User: The target is the control of competence regulator ComK, YlbF/YmcA, from Oscillospiraceae, possibly just one domain of it.

Target sequence: MDVIKLTRELGKAIQEDDNYKLFTAAKEKADSDAGLQDLIGKFNLKRMDMSNAVSSQEPDQEKLEALDKELKELYDTVMKNPTMIEFNATKKAVDNMMNFINQILTASINGEDPFTVEEATHECSGSCGSCGGCH

Starting minibinder: NRKERKKEAKKSFKESEKSIKELIKRIIAAKIELKKIDDDDDDDSKKKKKKIKKKIKTLVKIAINNFRMGIFMFWLYMNFPGN

Advisor: All structures and outcomes here are computed predictions, not experimental measurements.

User: What is the predicted verdict on the binder substitutions Asn66 to Met and Trp75 to Tyr?

Advisor: Beneficial, and this variant becomes the parent. Both sit in the binder's second helix. Asn66 only grazes the target's Met50, whereas methionine settles its nonpolar chain against it. Tyr75 gives up the tryptophan's contact with target Met84, stays against Phe87 and Lys91, and adds a hydrogen bond to Asn88. Either change could explain the gain.

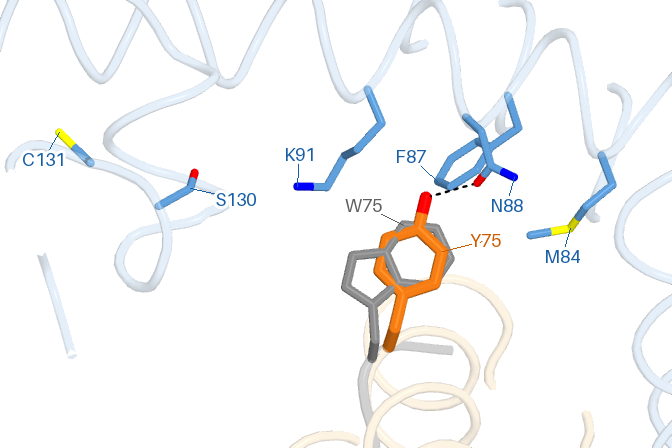
Trp75 to Tyr near target Met84, Phe87, Asn88 and Lys91, with the old side chain gray, the new one orange and target residues blue. Dashes in these pictures mark polar contacts in a single prediction; only those that persist from model to model count as bonds in the text.

User: Where do the predictions sort Met69 to Tyr: stronger binder, weaker binder or no change?

Advisor: Stronger binder, by prediction, so it is the new parent. Methionine in this second-helix position touches the target's Phe43 and Leu71. Tyrosine keeps those, reaches the target's Arg47 and Tyr75, and hydrogen-bonds to the backbone of Lys72. A broad ring with a polar tip probably fills this largely hydrophobic site more completely.

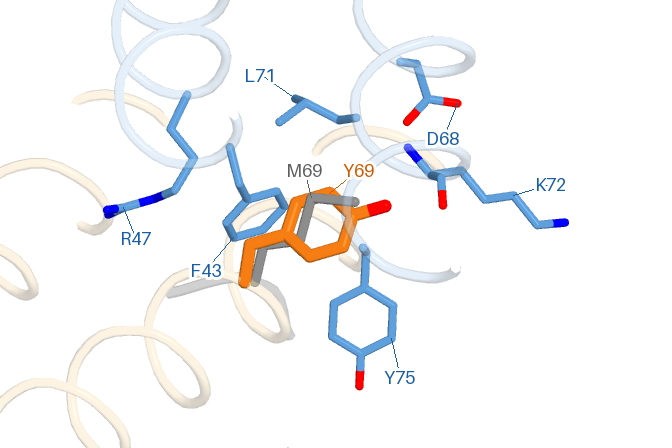
Met69 to Tyr among target Phe43, Arg47, Leu71, Lys72 and Tyr75.

User: Does Arg5 to Ile with Lys61 to Ala improve predicted binding?

Advisor: No, modelled binding is neither better nor worse, and the parent stays. Isoleucine removes a first-helix positive charge close to the target's Lys27, while alanine removes a second-helix salt bridge to its Asp68. Neither new residue makes steady contact. The effects may cancel, or both may be minor.

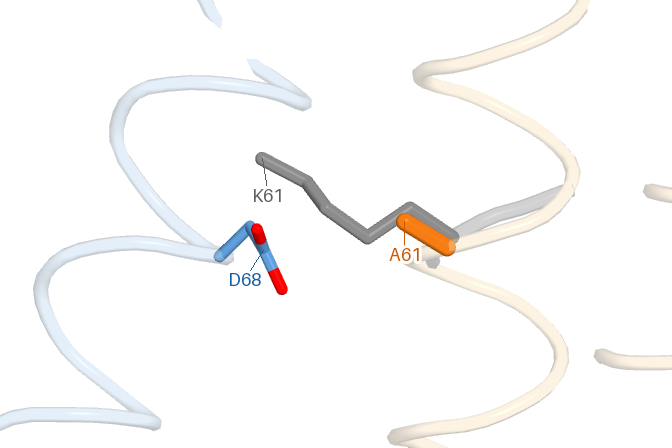
Lys61 to Ala beside target Asp68.

User: True or false: Arg26 to Asn with Phe80 to Leu strengthens predicted binding.

Advisor: False; predicted binding is essentially unchanged. Arg26, in the first helix, hydrogen-bonds to the backbone of target Val54 and Ser56 and leans on Pro59, while the shorter asparagine scarcely reaches that surface. In the binder's tail, Leu80 keeps the target's Ala30, Met84 and Phe87 and trades Ile40 for Lys27, so a smaller hydrophobic residue seems adequate.

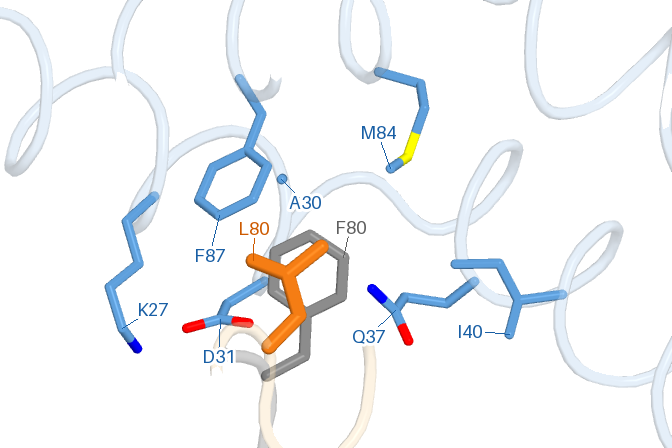
Phe80 to Leu near target Lys27, Ala30, Ile40, Met84 and Phe87.

User: True or false: Glu22 to Phe would boost the computed affinity.

Advisor: False; computed affinity stays level. Glu22, in the first helix, rests on the target's Val54. Phenylalanine does too and extends to Ser55, but covering a small polar residue apparently adds little.

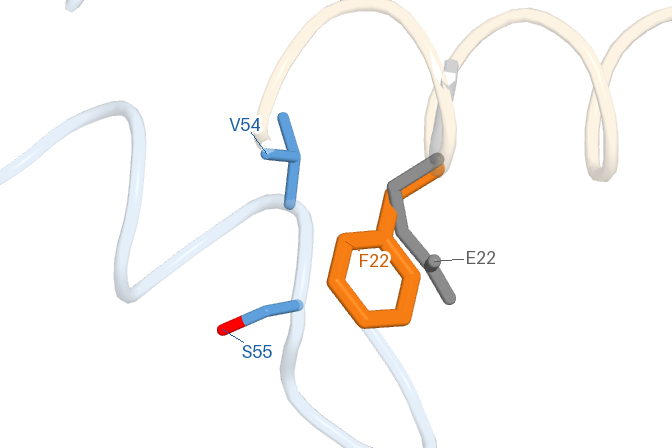
Glu22 to Phe beside target Val54 and Ser55.

User: Is Glu22 to Thr predicted to outperform the parent?

Advisor: No, they perform alike in the predictions. Threonine still touches the target's Val54, though binder Ser19 loses its packing against target Ser51. Acidic, aromatic and small polar residues all serve here, suggesting an undemanding position.

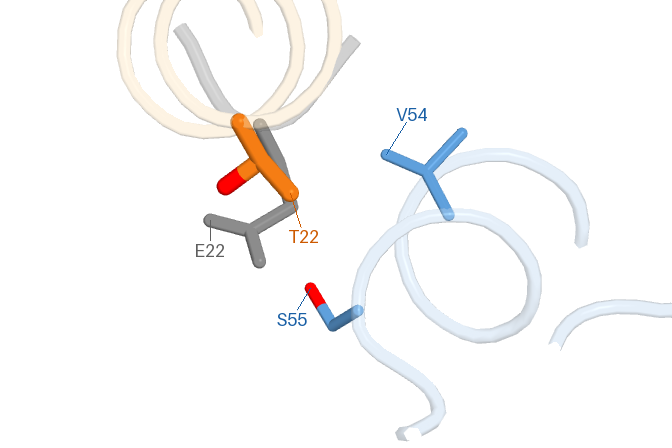
Glu22 to Thr beside target Val54 and Ser55.

User: What is the predicted verdict on combining Arg26 to Leu, Tyr75 to Phe, Asn79 to Tyr and Phe80 to Leu?

Advisor: Neutral, so none is kept. Leu26 retains the target's Pro59 but loses the backbone hydrogen bonds. Phe75, lacking a hydroxyl, loses the bond to target Asn88 and shifts from Phe87 to Lys91. Tyr79 keeps the asparagine's contacts with Phe87 and Lys91, adding target Phe23 and a backbone hydrogen bond to Lys27. Leu80 picks up Lys27 but leaves Ile40 and Met84. Gains and losses may offset each other.

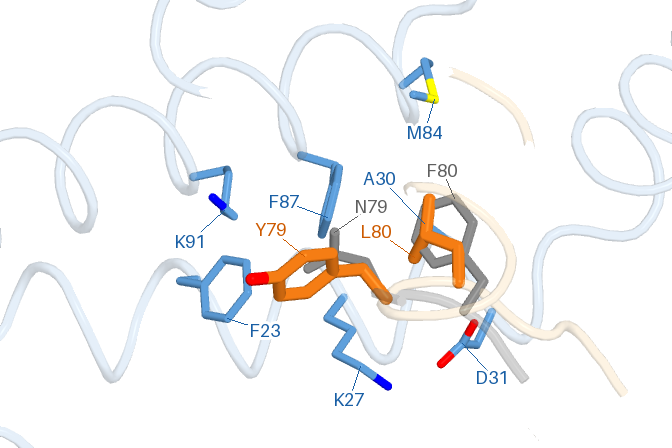
Phe80 to Leu and Asn79 to Tyr near target Phe23, Lys27, Ala30, Met84, Phe87 and Lys91.

User: How does Arg26 to Leu alone sort: stronger, weaker or no change?

Advisor: No change in predicted binding. Leucine stays on the target's Pro59 but cannot hydrogen-bond to the backbone of Val54 and Ser56. Those bonds appear dispensable, although new contacts from binder Glu22 to target Ser55 and binder Met66 to target Arg47 may compensate.

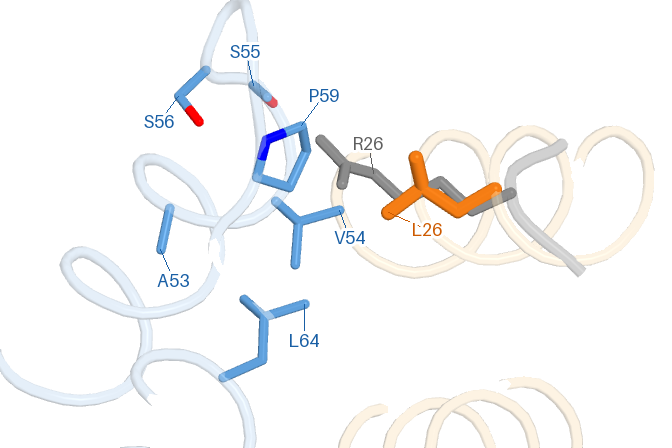
Arg26 to Leu near target Val54, Ser56 and Pro59.

User: Does Arg5 to Asp with Met73 to Trp represent an improvement?

Advisor: No, a predicted regression, and the parent stays. Met73, in the second helix, nestles among the target's Ile40, Phe43, Asn44 and Arg47. Tryptophan keeps only Asn44 and Arg47, perhaps because its rigid ring cannot follow methionine to the hydrophobic residues. Asp5 makes no steady contact, so position 73 is the likelier cause, though it is not changed alone.

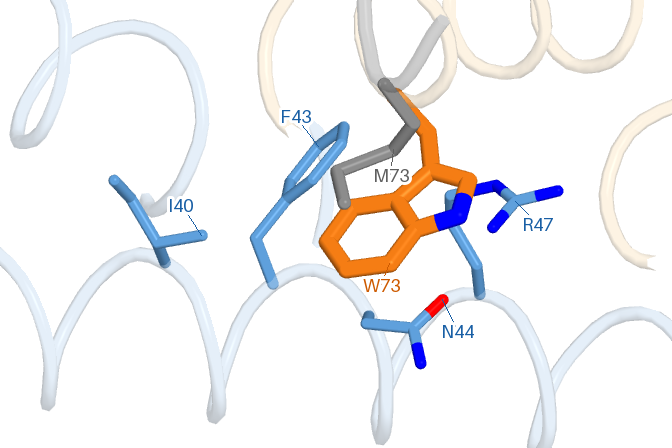
Met73 to Trp near target Ile40, Phe43, Asn44 and Arg47.

User: True or false: Thr58 to Phe, Tyr69 to Leu, Gly70 to Asp and Met73 to Leu together strengthen binding.

Advisor: False; modelled binding gets weaker. Along the second helix, Phe58 spreads from the target's Glu65 onto Gln61 and Leu64, and Asp70 forms a salt bridge with Arg47, which glycine only brushes. However, Leu69 loses the target's Arg47 and Tyr75 and the hydrogen bond to Lys72, while Leu73 loses Ile40 and Asn44. Poorer filling around target Phe43 plausibly outweighs the additions.

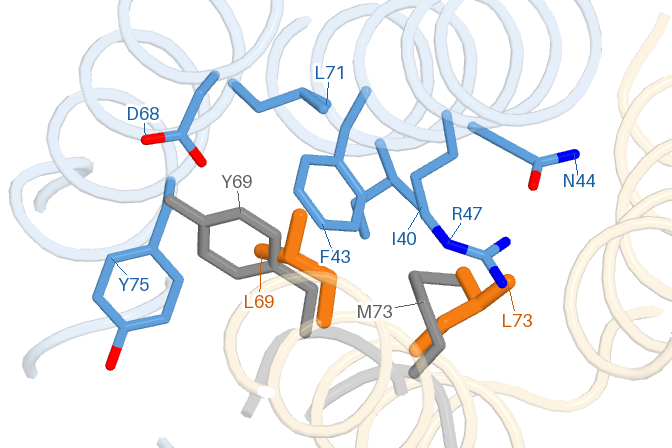
Tyr69 to Leu and Met73 to Leu near target Ile40, Phe43, Asn44, Arg47, Leu71 and Tyr75.

User: True or false: Met66 to Trp would raise affinity.

Advisor: False; predicted affinity goes down. Tryptophan keeps the target's Met50 and also touches Arg47, Ser51 and Leu71. Yet the binder's first helix loses the Ser12 backbone hydrogen bond to target Arg47, along with packing of Glu15 on Met48 and Ser19 on Ser51. The bulky ring may gain its contacts by crowding that helix away.

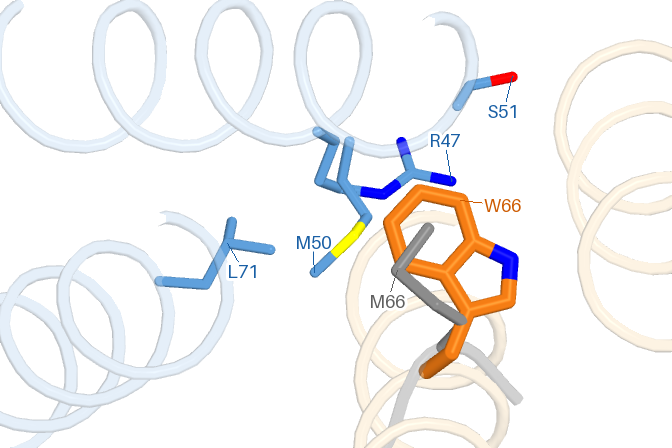
Met66 to Trp among target Arg47, Met50, Ser51 and Leu71.

User: Does a variant with Arg26 to Lys, Lys61 to Met, Phe72 to Tyr and Leu76 to Ala outperform the parent?

Advisor: No, it is predicted to underperform by a wide margin. The model cannot place it reliably, so its contacts are unknown. In the parent, Phe72 lies among the target's Phe43, Tyr75, Val78, Met79 and Met84, and Leu76 meets Ile40 and Met84. Adding a hydroxyl and shortening a side chain could spoil that greasy patch. Positions 26 and 61 tolerate other substitutions, making them weaker suspects.

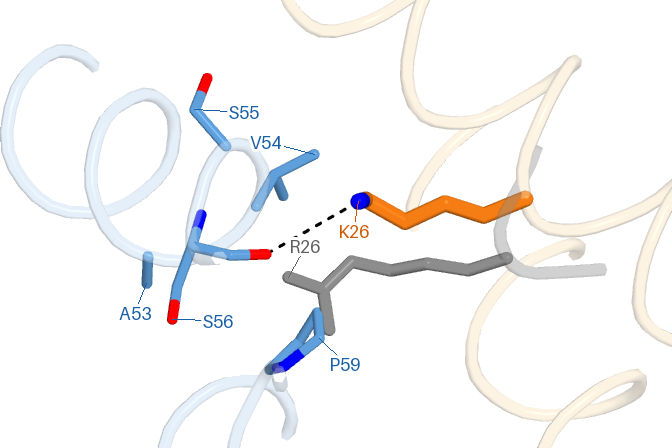
Arg26 to Lys near target Val54, Ser56 and Pro59.

User: What is the verdict on Leu23 to Ala, Ile62 to Val, Met73 to Glu and Leu76 to Glu?

Advisor: Strongly detrimental in the predictions, and the binder shifts position. Ala23 nearly loses the target's Val54, and Val62 keeps Met50 but loses Leu64 and Asp68. Both glutamates leave the patch around target Ile40: Glu73 moves to Asn88, and Glu76 forms a salt bridge with Lys91 near the like-charged Asp95. Burying charge in hydrophobic sites is costly, which may drive the shift, though the shortened side chains could contribute.

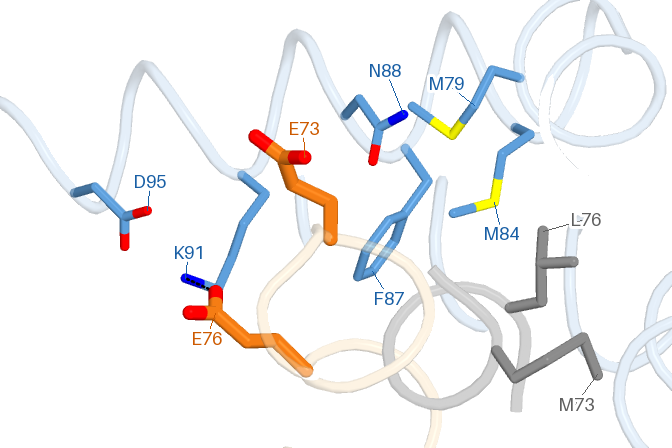
Met73 to Glu and Leu76 to Glu near target Asn88, Lys91 and Asp95, with the old binder overlaid on the new pose.

User: Stronger, weaker or no change for Tyr69 to Leu, Phe72 to Met, Tyr75 to Met and Phe80 to Arg?

Advisor: A far weaker binder by prediction, with no dependable pose to inspect. The variant strips away rings that cover the target from Phe43 and Leu71 across to Met84 and Phe87, and puts a charge at the hydrophobic position 80. Losing that aromatic surface is a plausible cause, but no single substitution can be blamed.

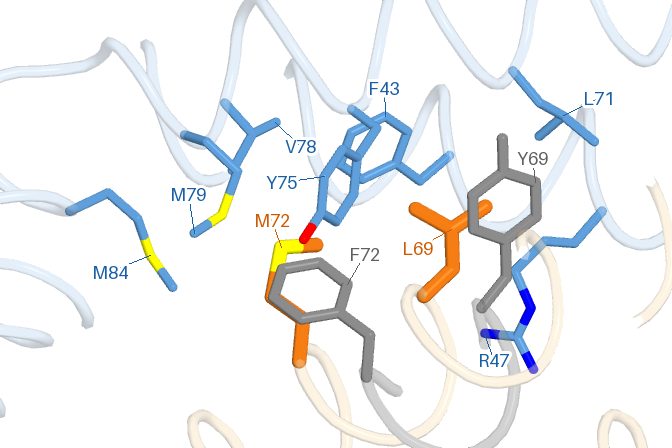
Phe72 to Met and Tyr69 to Leu near target Phe43, Leu71, Tyr75, Val78, Met79 and Met84.

User: Do Lys6 to Glu, Leu59 to Asn, Pro81 to Val and Gly82 to Val together improve binding?

Advisor: Yes, a predicted improvement, and this becomes the parent. Position 6 makes no steady contact either way. In the second helix, Asn59 hydrogen-bonds to the target's Gln61, which leucine only skims. In the tail, Pro81 rests on target Asp31, whereas Val81 makes a backbone hydrogen bond to Gln37, as binder Asn83 now does too. Val82 lightly touches Gln37 and Ile40, where glycine has no steady contact. Replacing proline frees a backbone NH and may let the tail settle, but the credit cannot be divided. The gain comes despite binder Ser12 losing its bonds to target Arg47.

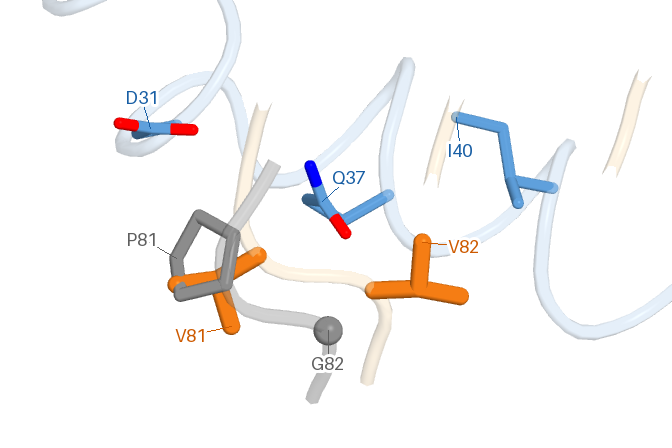
Pro81 to Val and Gly82 to Val near target Asp31, Gln37 and Ile40.

User: True or false: Asn65 to Arg strengthens binding.

Advisor: False; predicted binding is essentially unchanged, so the parent stays. Asn65, in the second helix, hydrogen-bonds to the target's Asp68. Arginine makes a salt bridge there but also lies against the positive Lys72, so attraction and repulsion may cancel. Binder Ser12 and Ser16 regain bonds to target Arg47, while Met66 loses target Val54.

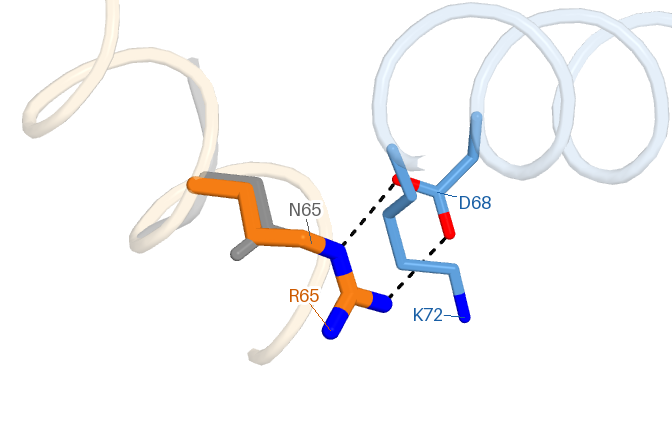
Asn65 to Arg beside target Asp68 and Lys72.

User: Which design is best overall, and what does this target want?

Advisor: The best carries Lys6 to Glu, Leu59 to Asn, Asn66 to Met, Met69 to Tyr, Trp75 to Tyr, Pro81 to Val and Gly82 to Val. It is predicted to bind far better than the start, with a confidently modelled interface.

Its sequence: NRKEREKEAKKSFKESEKSIKELIKRIIAAKIELKKIDDDDDDDSKKKKKKIKKKIKTNVKIAINMFRYGIFMFYLYMNFVVN

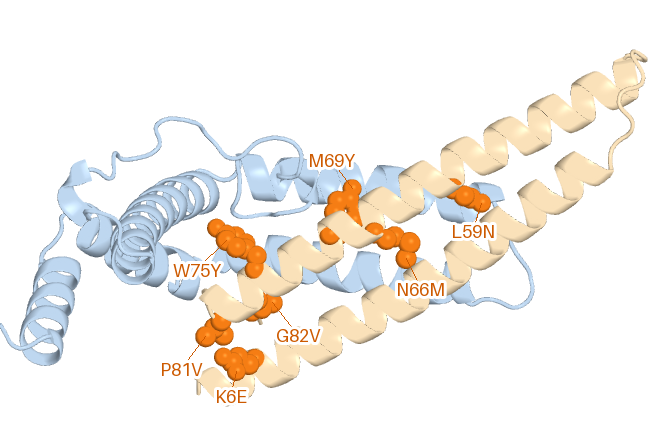
The whole final complex, with the target pale blue, the binder pale orange and side chains that differ from the start as orange spheres.

The predictions favor a binder whose second helix lays hydrophobic side chains along the target. Tyr69, beside target Phe43 and Leu71, has the clearest individual support. Binder Phe72, Met73 and Leu76 cover the patch around target Ile40, Phe43 and Met84, while Ile62 and a flexible Met66 cover Met50. Around this core, the favored design has hydrogen bonds from binder Tyr75 to target Asn88, Asn59 to Gln61, and the tail backbone to Gln37, although none is tested alone. Binder positions 22, 26 and 65 tolerate the alternatives tried.

The predictions disfavor tryptophan at 66 and, judging from combined substitutions, bulk at 73, charge or shorter side chains in the core, and wholesale loss of its aromatic rings. A close fit appears to matter more than added salt bridges or sheer size.